Interviewer: The target is a DUF2917 domain-containing protein from Roseateles: MDSTITRTEITALPGSQRQQLELPASAASQLLKLRPGQRLLVQVSQGCLWLTRDGHLDDIFLPRGAQLQLQQAGNYRLGAFGPADAAVITSAL

The starting nanobody is: QVQLVESGGGLVQAGGSLRLSCAASGFIGNRYVTWWYRQAPGKEREWVAAIFVPNGQTWYADSVKGRFTISRDNAKNTVYLQMNSLKPEDTAVYYCNVTIIRGPFDQDNYWGQGTQVTVSA

Folding the sequences together gives this model.
């Protein structure tokens, strides 16, 4: 019941598992916490990703097909940018 | 208010080219993205190209990379989509969209009415 639906916080998963995160255009941003020592590959599979890191000023916009490696611990907020829903695939590195 | 007018659609044979235009009027500020979307009959609307206005960065869907080029005329507030090597599967209504950034995760979207592109075999 609580696996994916109401979750507003996504913890980076251990190992090599790929996880899909849905980012509806009508929804609030979702929180992704990255612990010290964790590295995460984020690949945009649909739409355009709007990504911020708490305590940092720059917004990042990544379209479908782009990817970003997260290497710094912290709280990241992910949402859809543009008129369409977005989706990302996250992979532990 | 923001108004978007697409033009340049039509009928073209496979292998041919078309150039679509999206002319924007009204106040849109200085941080926005212009998108080209398309929708074929019976299919979901899909993104094909985008340009981020402040820095001119462009993005393309894999299905059109190398064939389509998005560009902007700074003087006319108009965005173009040059479509080369057209295929029958490119047949669709093409829409432009402007996404205006209002604040953190806060945006407004405006759509044009669309222009038909038909690619015959």
């Amino acid at each position: 019941m609580d696996s994916t639906i109401t979750r507003t916080e996504i913890t980076a998963l251990p190992g090599s598992q790929r996880q899909q995160l849905e980012l509806p255009a009508s929804a609030a941003s979702q929180l992704l916490k990255l612990r010290p020592g964790q590295r995460l590959l984020v690949q945009v599979s649909q739409g355009c990703l709007w990504l911020t890191r708490d305590g940092h000023l720059d917004d990042i916009f990544l379209p479908r097909g782009a990817q970003l490696q997260l290497q710094q611990a912290g709280n990241y907020r992910l949402g859809a940018f543009g008129p369409a829903d977005a989706a990302v695939i996250t992979s532990a590195l | 208010q923001v108004q978007l007018v697409e033009s340049g659609g039509g009928l073209v044979q496979a292998g041919g080219s078309l150039r679509l235009s999206c002319a924007a009027s009204g106040f849109i500020g200085n941080r926005y993205v212009t998108w080209w979307y398309r929708q074929a009959p019976g299919k979901e609307r899909e993104w094909v190209a985008a340009i981020f206005v402040p820095n001119g960065q462009t993005w393309y869907a894999d299905s059109v990379k190398g064939r389509f080029t998005i560009s902007r005329d700074n003087a006319k507030n108009t965005v173009y989509l040059q479509m080369n090597s057209l295929k029958p599967e490119d047949t669709a209504v093409y829409y432009c969209n402007v996404t205006i950034i209002r604040g953190p995760f806060d945006q407004d979207n405006y759509w044009g009415q669309g222009t038909q592109v038909t690619v015959s075999a």

With residues numbered sequentially along each chain, how does it sit?

Designer: The structures and binding changes here are all a model's predictions, not observations. The binder's V33, W35, T99 and I101 gather around target F81, while Y37, N97, N109 and W111 meet target P83. In CDR3, F105 lies against the strands bearing target W50, T52 and R77, and Q107 hydrogen-bonds to the backbone of target G82. Binder W47 and W59 cover target P63.

Interviewer: What about T99V/Q107F? T99 touches target F81 and G82, and Q107 rests on target W50 besides bonding to G82.

Designer: Predicted affinity falls sharply, and the model finds no reliable pose. Both replacements remove polar groups, but this design cannot apportion the blame.

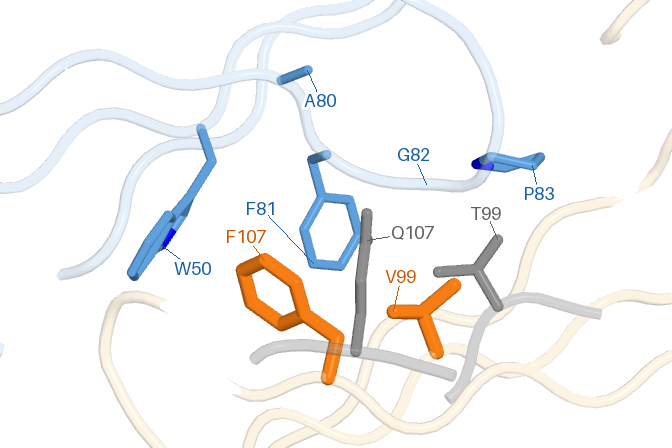
T99V/Q107F beside target W50, F81 and G82, with old side chains gray, new ones orange and target residues blue. Only one of the repeated predictions is pictured each time, with dashes for its possible hydrogen bonds; the text goes by what most predictions agree on, which may be fewer bonds.

Interviewer: D106E changes a CDR3 residue that only grazes target W50.

Designer: Predicted affinity is higher, and this becomes the baseline. The longer glutamate still just grazes W50, so contacts don't explain the gain.

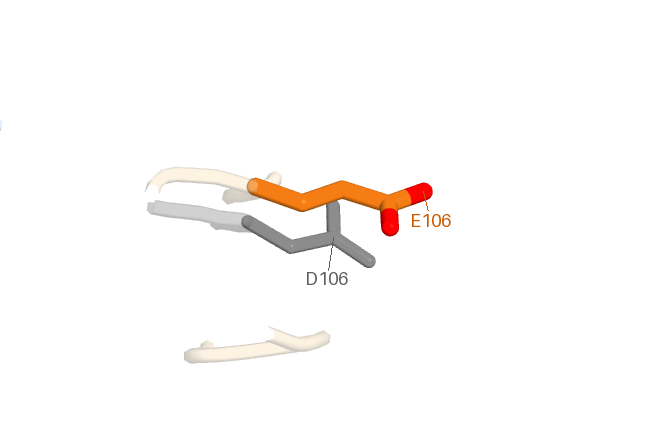
D106E, with no target residue near enough to draw.

Interviewer: Nearby P104 also just brushes target W50. What does P104K do?

Designer: Predicted affinity is about the same, so proline stays. The lysine forms a salt bridge with target D59, but the cost of desolvating charges or losing proline's rigidity may offset it.

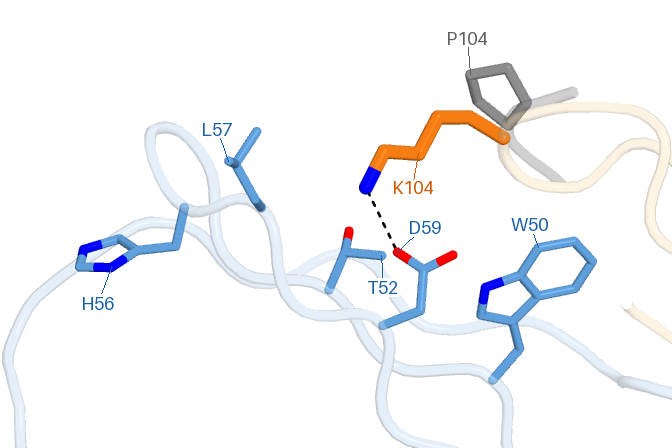
P104K with target W50, T52 and D59.

Interviewer: Take P54K/F105H. P54, in CDR2, has no lasting contact, while F105 lies on target S29, W50, T52 and R77 through G79.

Designer: The pair is computed to be favorable and is carried forward. Histidine keeps most of that packing and adds hydrogen bonds to target T52 and the R77 backbone, although binder W47 leaves target P63. A small polar ring plausibly suits this partly polar site. K54 makes no lasting contact either, but its contribution isn't separated.

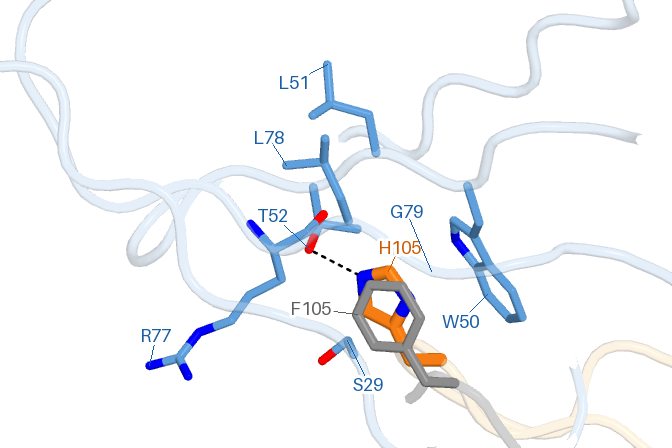
F105H among target S29, W50, T52 and R77.

Interviewer: What if Q107H replaces the glutamine touching target W50 and bonding to G82?

Designer: The design is much less likely to bind, by the model. Histidine touches target W50, F81 and G82 but loses the backbone hydrogen bond, which the added packing apparently cannot replace.

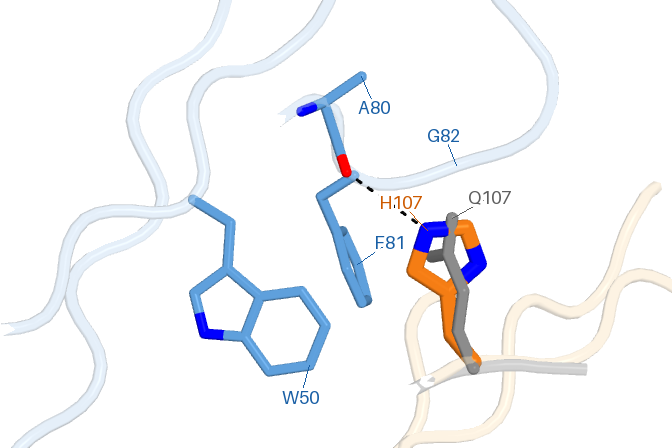
Q107H near target W50, F81 and G82.

Interviewer: And W35Y/I101V? W35, in CDR1, spans target C48 and F81 through P83, and I101 touches target W50, F61 and F81.

Designer: There is a large fall in predicted affinity. Tyrosine bonds to the target's F81 backbone but gives up packing on C48 and F81, and valine no longer reaches F61. Both smaller residues probably leave this hydrophobic surface less well covered.

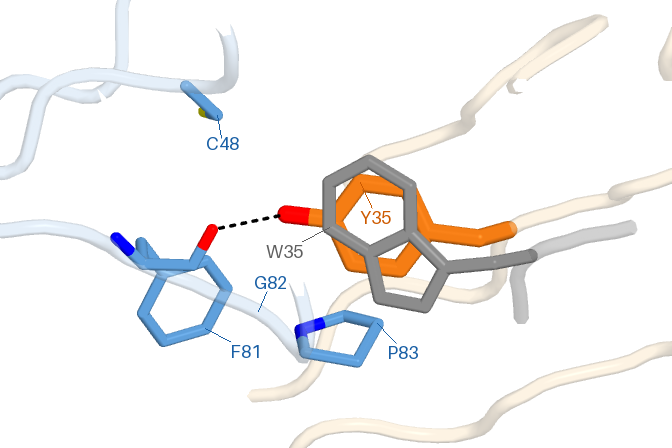
W35Y against target C48, F81, G82 and P83.

Interviewer: F52L/I101L changes that isoleucine along with a CDR2 residue that skims target F61.

Designer: Predicted affinity is lower. L52 still skims F61, L101 loses it, and binder T99 and Q107 slip off target F81 and W50 respectively. The packing seems looser, though neither replacement is isolated.

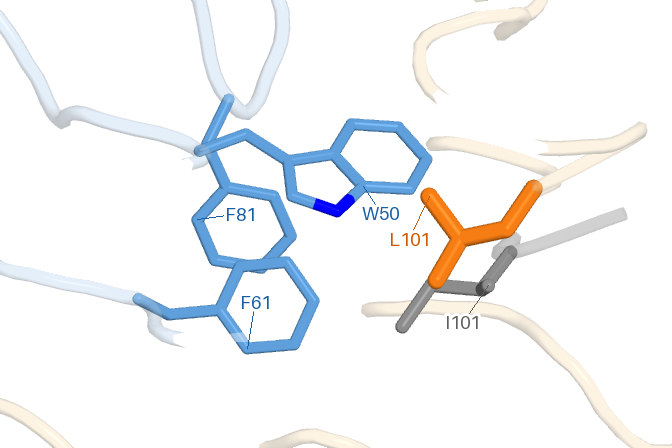
I101L with target W50, F61 and F81.

Interviewer: How about G103S/N109S? G103 brushes target W50, and N109 rests on target P83.

Designer: That is computed to be unfavorable. S103 adds no real contact and S109 hardly reaches P83, although binder Q107 gains a bond to the target's A80 backbone. Reduced cover of P83 or lost glycine flexibility could be responsible.

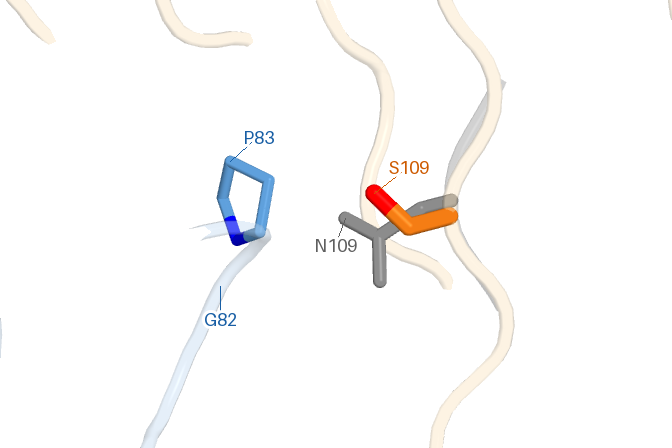
N109S beside target G82 and P83.

Interviewer: H105 has its hydrogen bonds to target T52 and R77. What happens with H105Y?

Designer: Predicted affinity drops steeply. Tyrosine actually makes more hydrogen bonds, reaching the backbone of target W50, T52 and R77, but it stops packing on T52 and L78. It may be too long to settle as phenylalanine and histidine do.

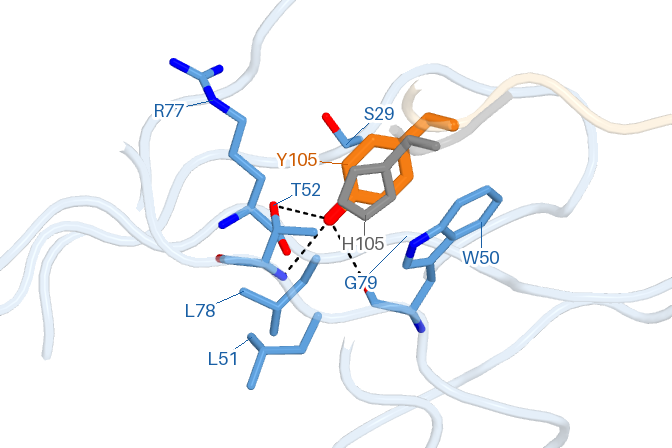
H105Y among target W50, T52, R77 and L78.

Interviewer: And I101L/H105Y, changing both that histidine and the isoleucine on target W50, F61 and F81?

Designer: Predicted affinity is far below the baseline's. Y105 retains only target S29, and L101 loses F81. Since tyrosine alone is so costly, this says little about leucine.

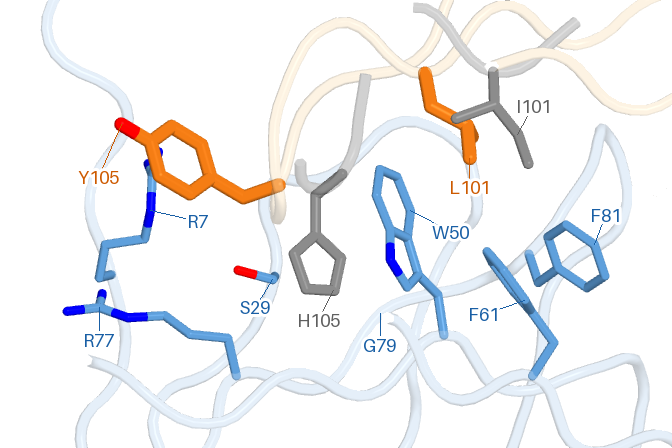
I101L/H105Y with target S29, W50, F61, R77 and F81.

Interviewer: What does T99V do alone, where threonine touches target F81 and G82?

Designer: It is computed to be strongly unfavorable. Valine keeps both contacts, yet binder W35 loses target G82 and P83. The two side chains are similar in shape, so threonine's hydroxyl may help organize this part of the interface.

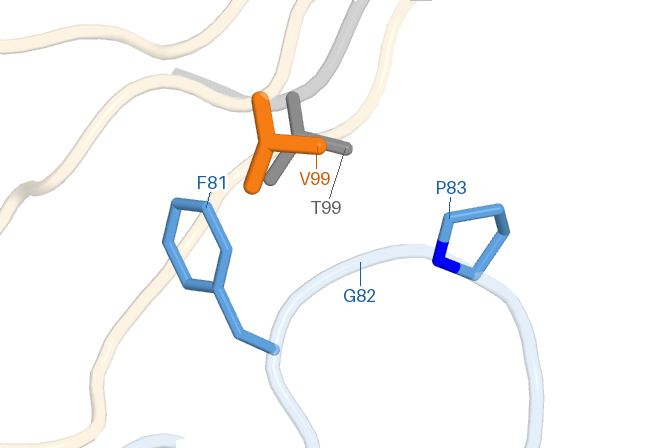
T99V beside target F81, G82 and P83.

Interviewer: Consider V33I/W35F in CDR1. V33 touches target F81, and W35 stretches from target C48 to P83.

Designer: Binding is less likely, by the model. I33 gains target F61, but F35 loses C48. As with tyrosine, a single ring seems unable to span what tryptophan does, though isoleucine may share the blame.

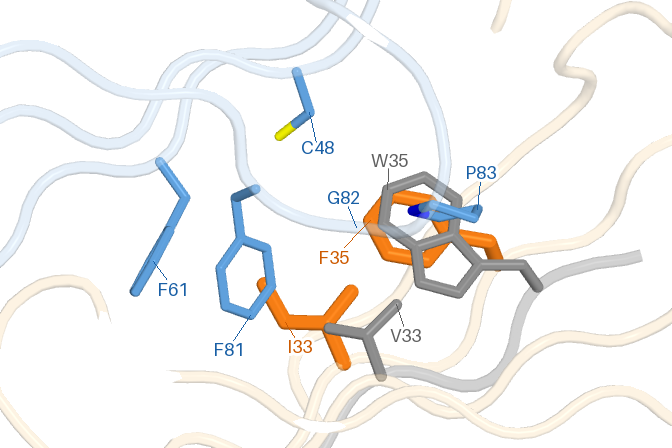
V33I/W35F with target C48, F61, F81 and P83.

Interviewer: F52Y/G103A alters two light contacts, with target F61 and W50 respectively.

Designer: Predicted affinity falls. Y52 sits more firmly on F61, while A103 still only brushes W50. The contacts don't account for the loss, but the loop may prefer glycine's freedom.

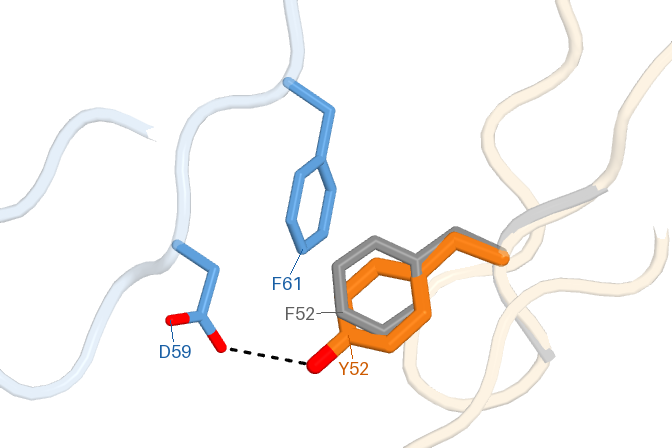
F52Y near target D59 and F61, with the old binder laid onto the new pose.

Interviewer: What about Q107D, at the glutamine that meets target W50 and G82?

Designer: Predicted affinity is much lower, and no dependable pose emerges. Aspartate is shorter, charged and unable to donate a hydrogen bond, so it probably cannot reproduce glutamine's hold on the backbone.

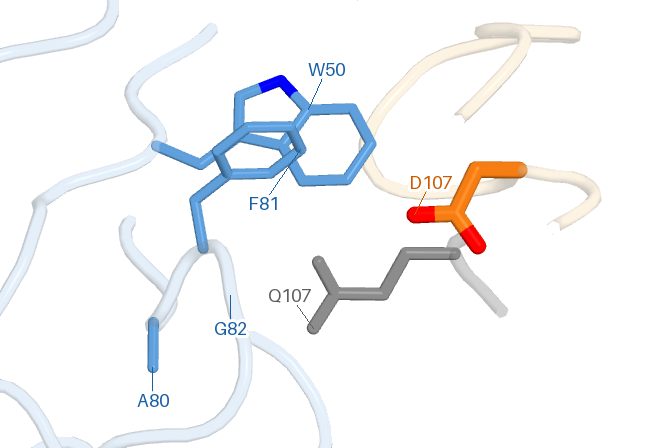
Q107D near target W50, F81 and G82.

Interviewer: Take I101L/E106V. I101 contacts target W50, F61 and F81, while E106 grazes W50.

Designer: Predicted affinity rises, making this the baseline. L101 keeps W50 and F81 but not F61, and V106 remains peripheral. Elsewhere, binder W47, F52 and W59 gain target P63, F81 and C48 respectively, while T99 loses F81 and Q107 loses W50. A shift toward CDR2 packing may explain the gain. Leucine also appears in losing designs, so the credit belongs to the pair.

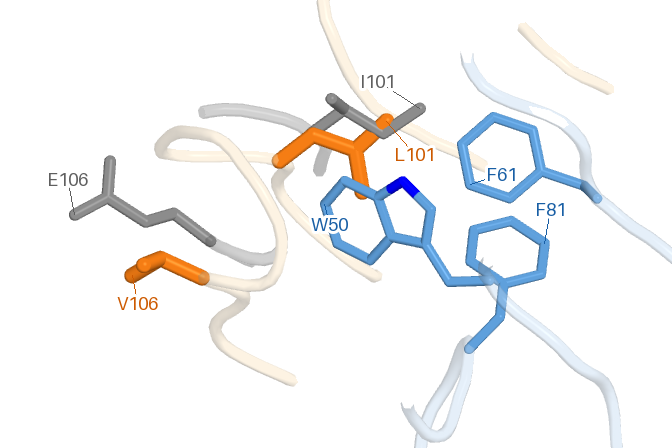
I101L/E106V with target W50, F61 and F81.

Interviewer: And W59I/Q107N? W59 now covers target C48, F61 through P63, and F81, and Q107 still bonds to target G82.

Designer: This design is far less likely to bind, by the model, and its pose is uncertain. Losing the broad ring or shortening the amide's reach could each be enough.

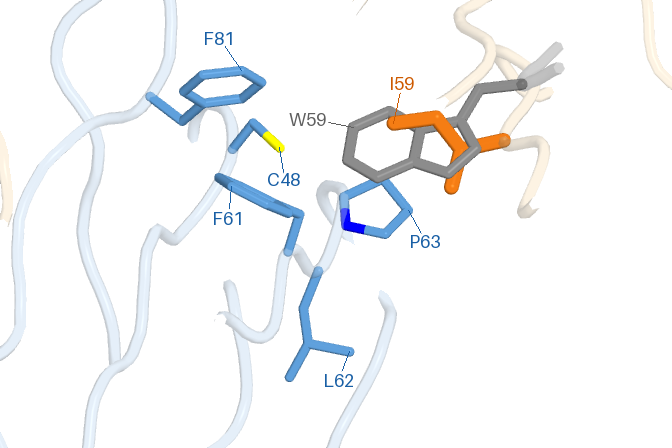
W59I with target C48, F61, L62, P63 and F81.

Interviewer: V33I/G103A changes the valine on target F81 and the glycine by target W50.

Designer: Predicted affinity is lower. Both positions keep their contacts, but the newly gained ones of binder W47, F52 and W59 disappear. The extra bulk may nudge the binder out of that arrangement.

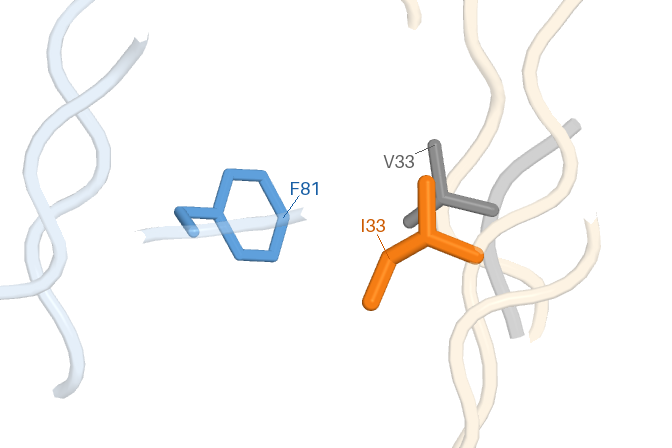
V33I against target F81.

Interviewer: What of F52I/L101M? F52 now lies on target F61 and F81, and L101 on target W50 and F81.

Designer: It is computed to be unfavorable. Methionine adds F61, but I52 loses F81. Perhaps an aromatic ring bridges the two target phenylalanines better than a branched chain can.

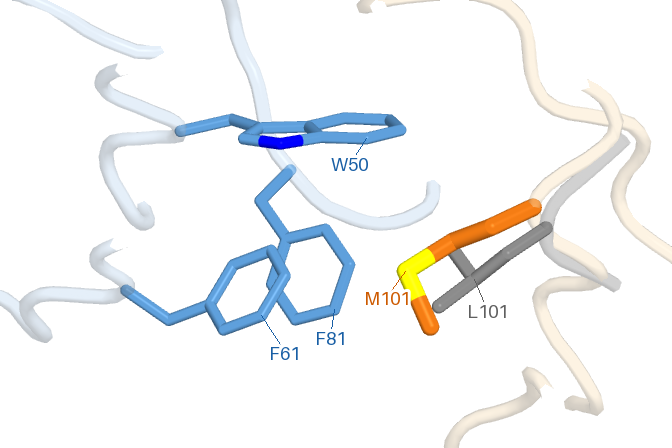
L101M with target W50, F61 and F81.

Interviewer: And V33I/N109S, at residues touching target F81 and P83 respectively?

Designer: Predicted affinity falls a long way. I33 keeps F81, but S109 only skims G82 and P83. Binder F52 also loses target F81, and W59 loses C48 and L62. Weakening both regions at once is a plausible cause.

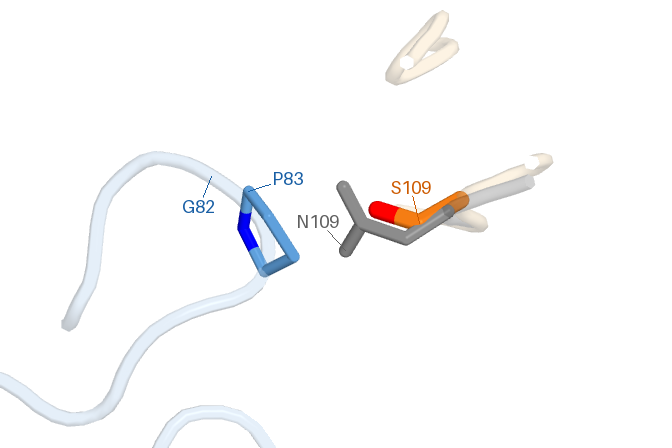
N109S near target G82 and P83.

Interviewer: Which design comes out best overall?

Designer: The one carrying P54K/I101L/F105H/D106V relative to the start. Its predicted affinity is far higher, and its modelled interface is confident.

Its sequence is: QVQLVESGGGLVQAGGSLRLSCAASGFIGNRYVTWWYRQAPGKEREWVAAIFVKNGQTWYADSVKGRFTISRDNAKNTVYLQMNSLKPEDTAVYYCNVTILRGPHVQDNYWGQGTQVTVSA

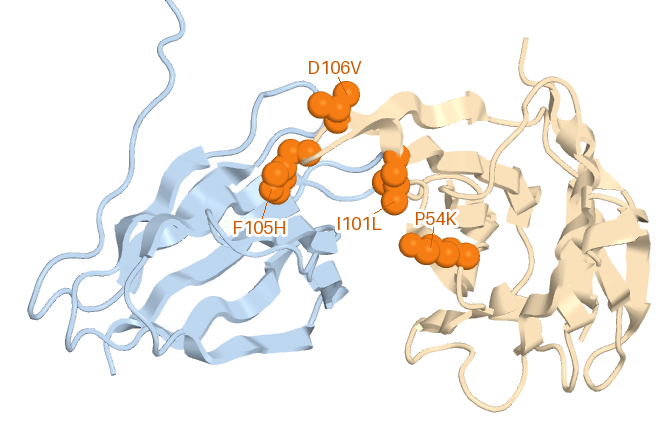
The final complex, with the target pale blue, the binder pale orange and side chains that differ from the start as orange spheres.

Interviewer: What does this target want from a binder?

Designer: The predictions favor broad hydrophobic cover of target C48, F61, P63 and F81, supplied by binder W35, F52 and W59, with a compact V33 and an aliphatic residue at 101. Target P83 stays surrounded by binder W35, Y37, N97, N109 and W111.

They also favor closely fitted polar residues in CDR3: T99 beside target G82, Q107 bonding to its backbone, and H105 bonding to target T52 and R77. Binder positions 54, 104 and 106 appear more tolerant.

The clearest things to avoid are valine at 99, tyrosine at 105 and replacing Q107. Shrinking W35, W59 or N109, enlarging V33 or G103, and replacing F52 also look unfavorable, though that evidence comes only from paired replacements. An extra hydrogen bond or salt bridge does not by itself raise predicted affinity.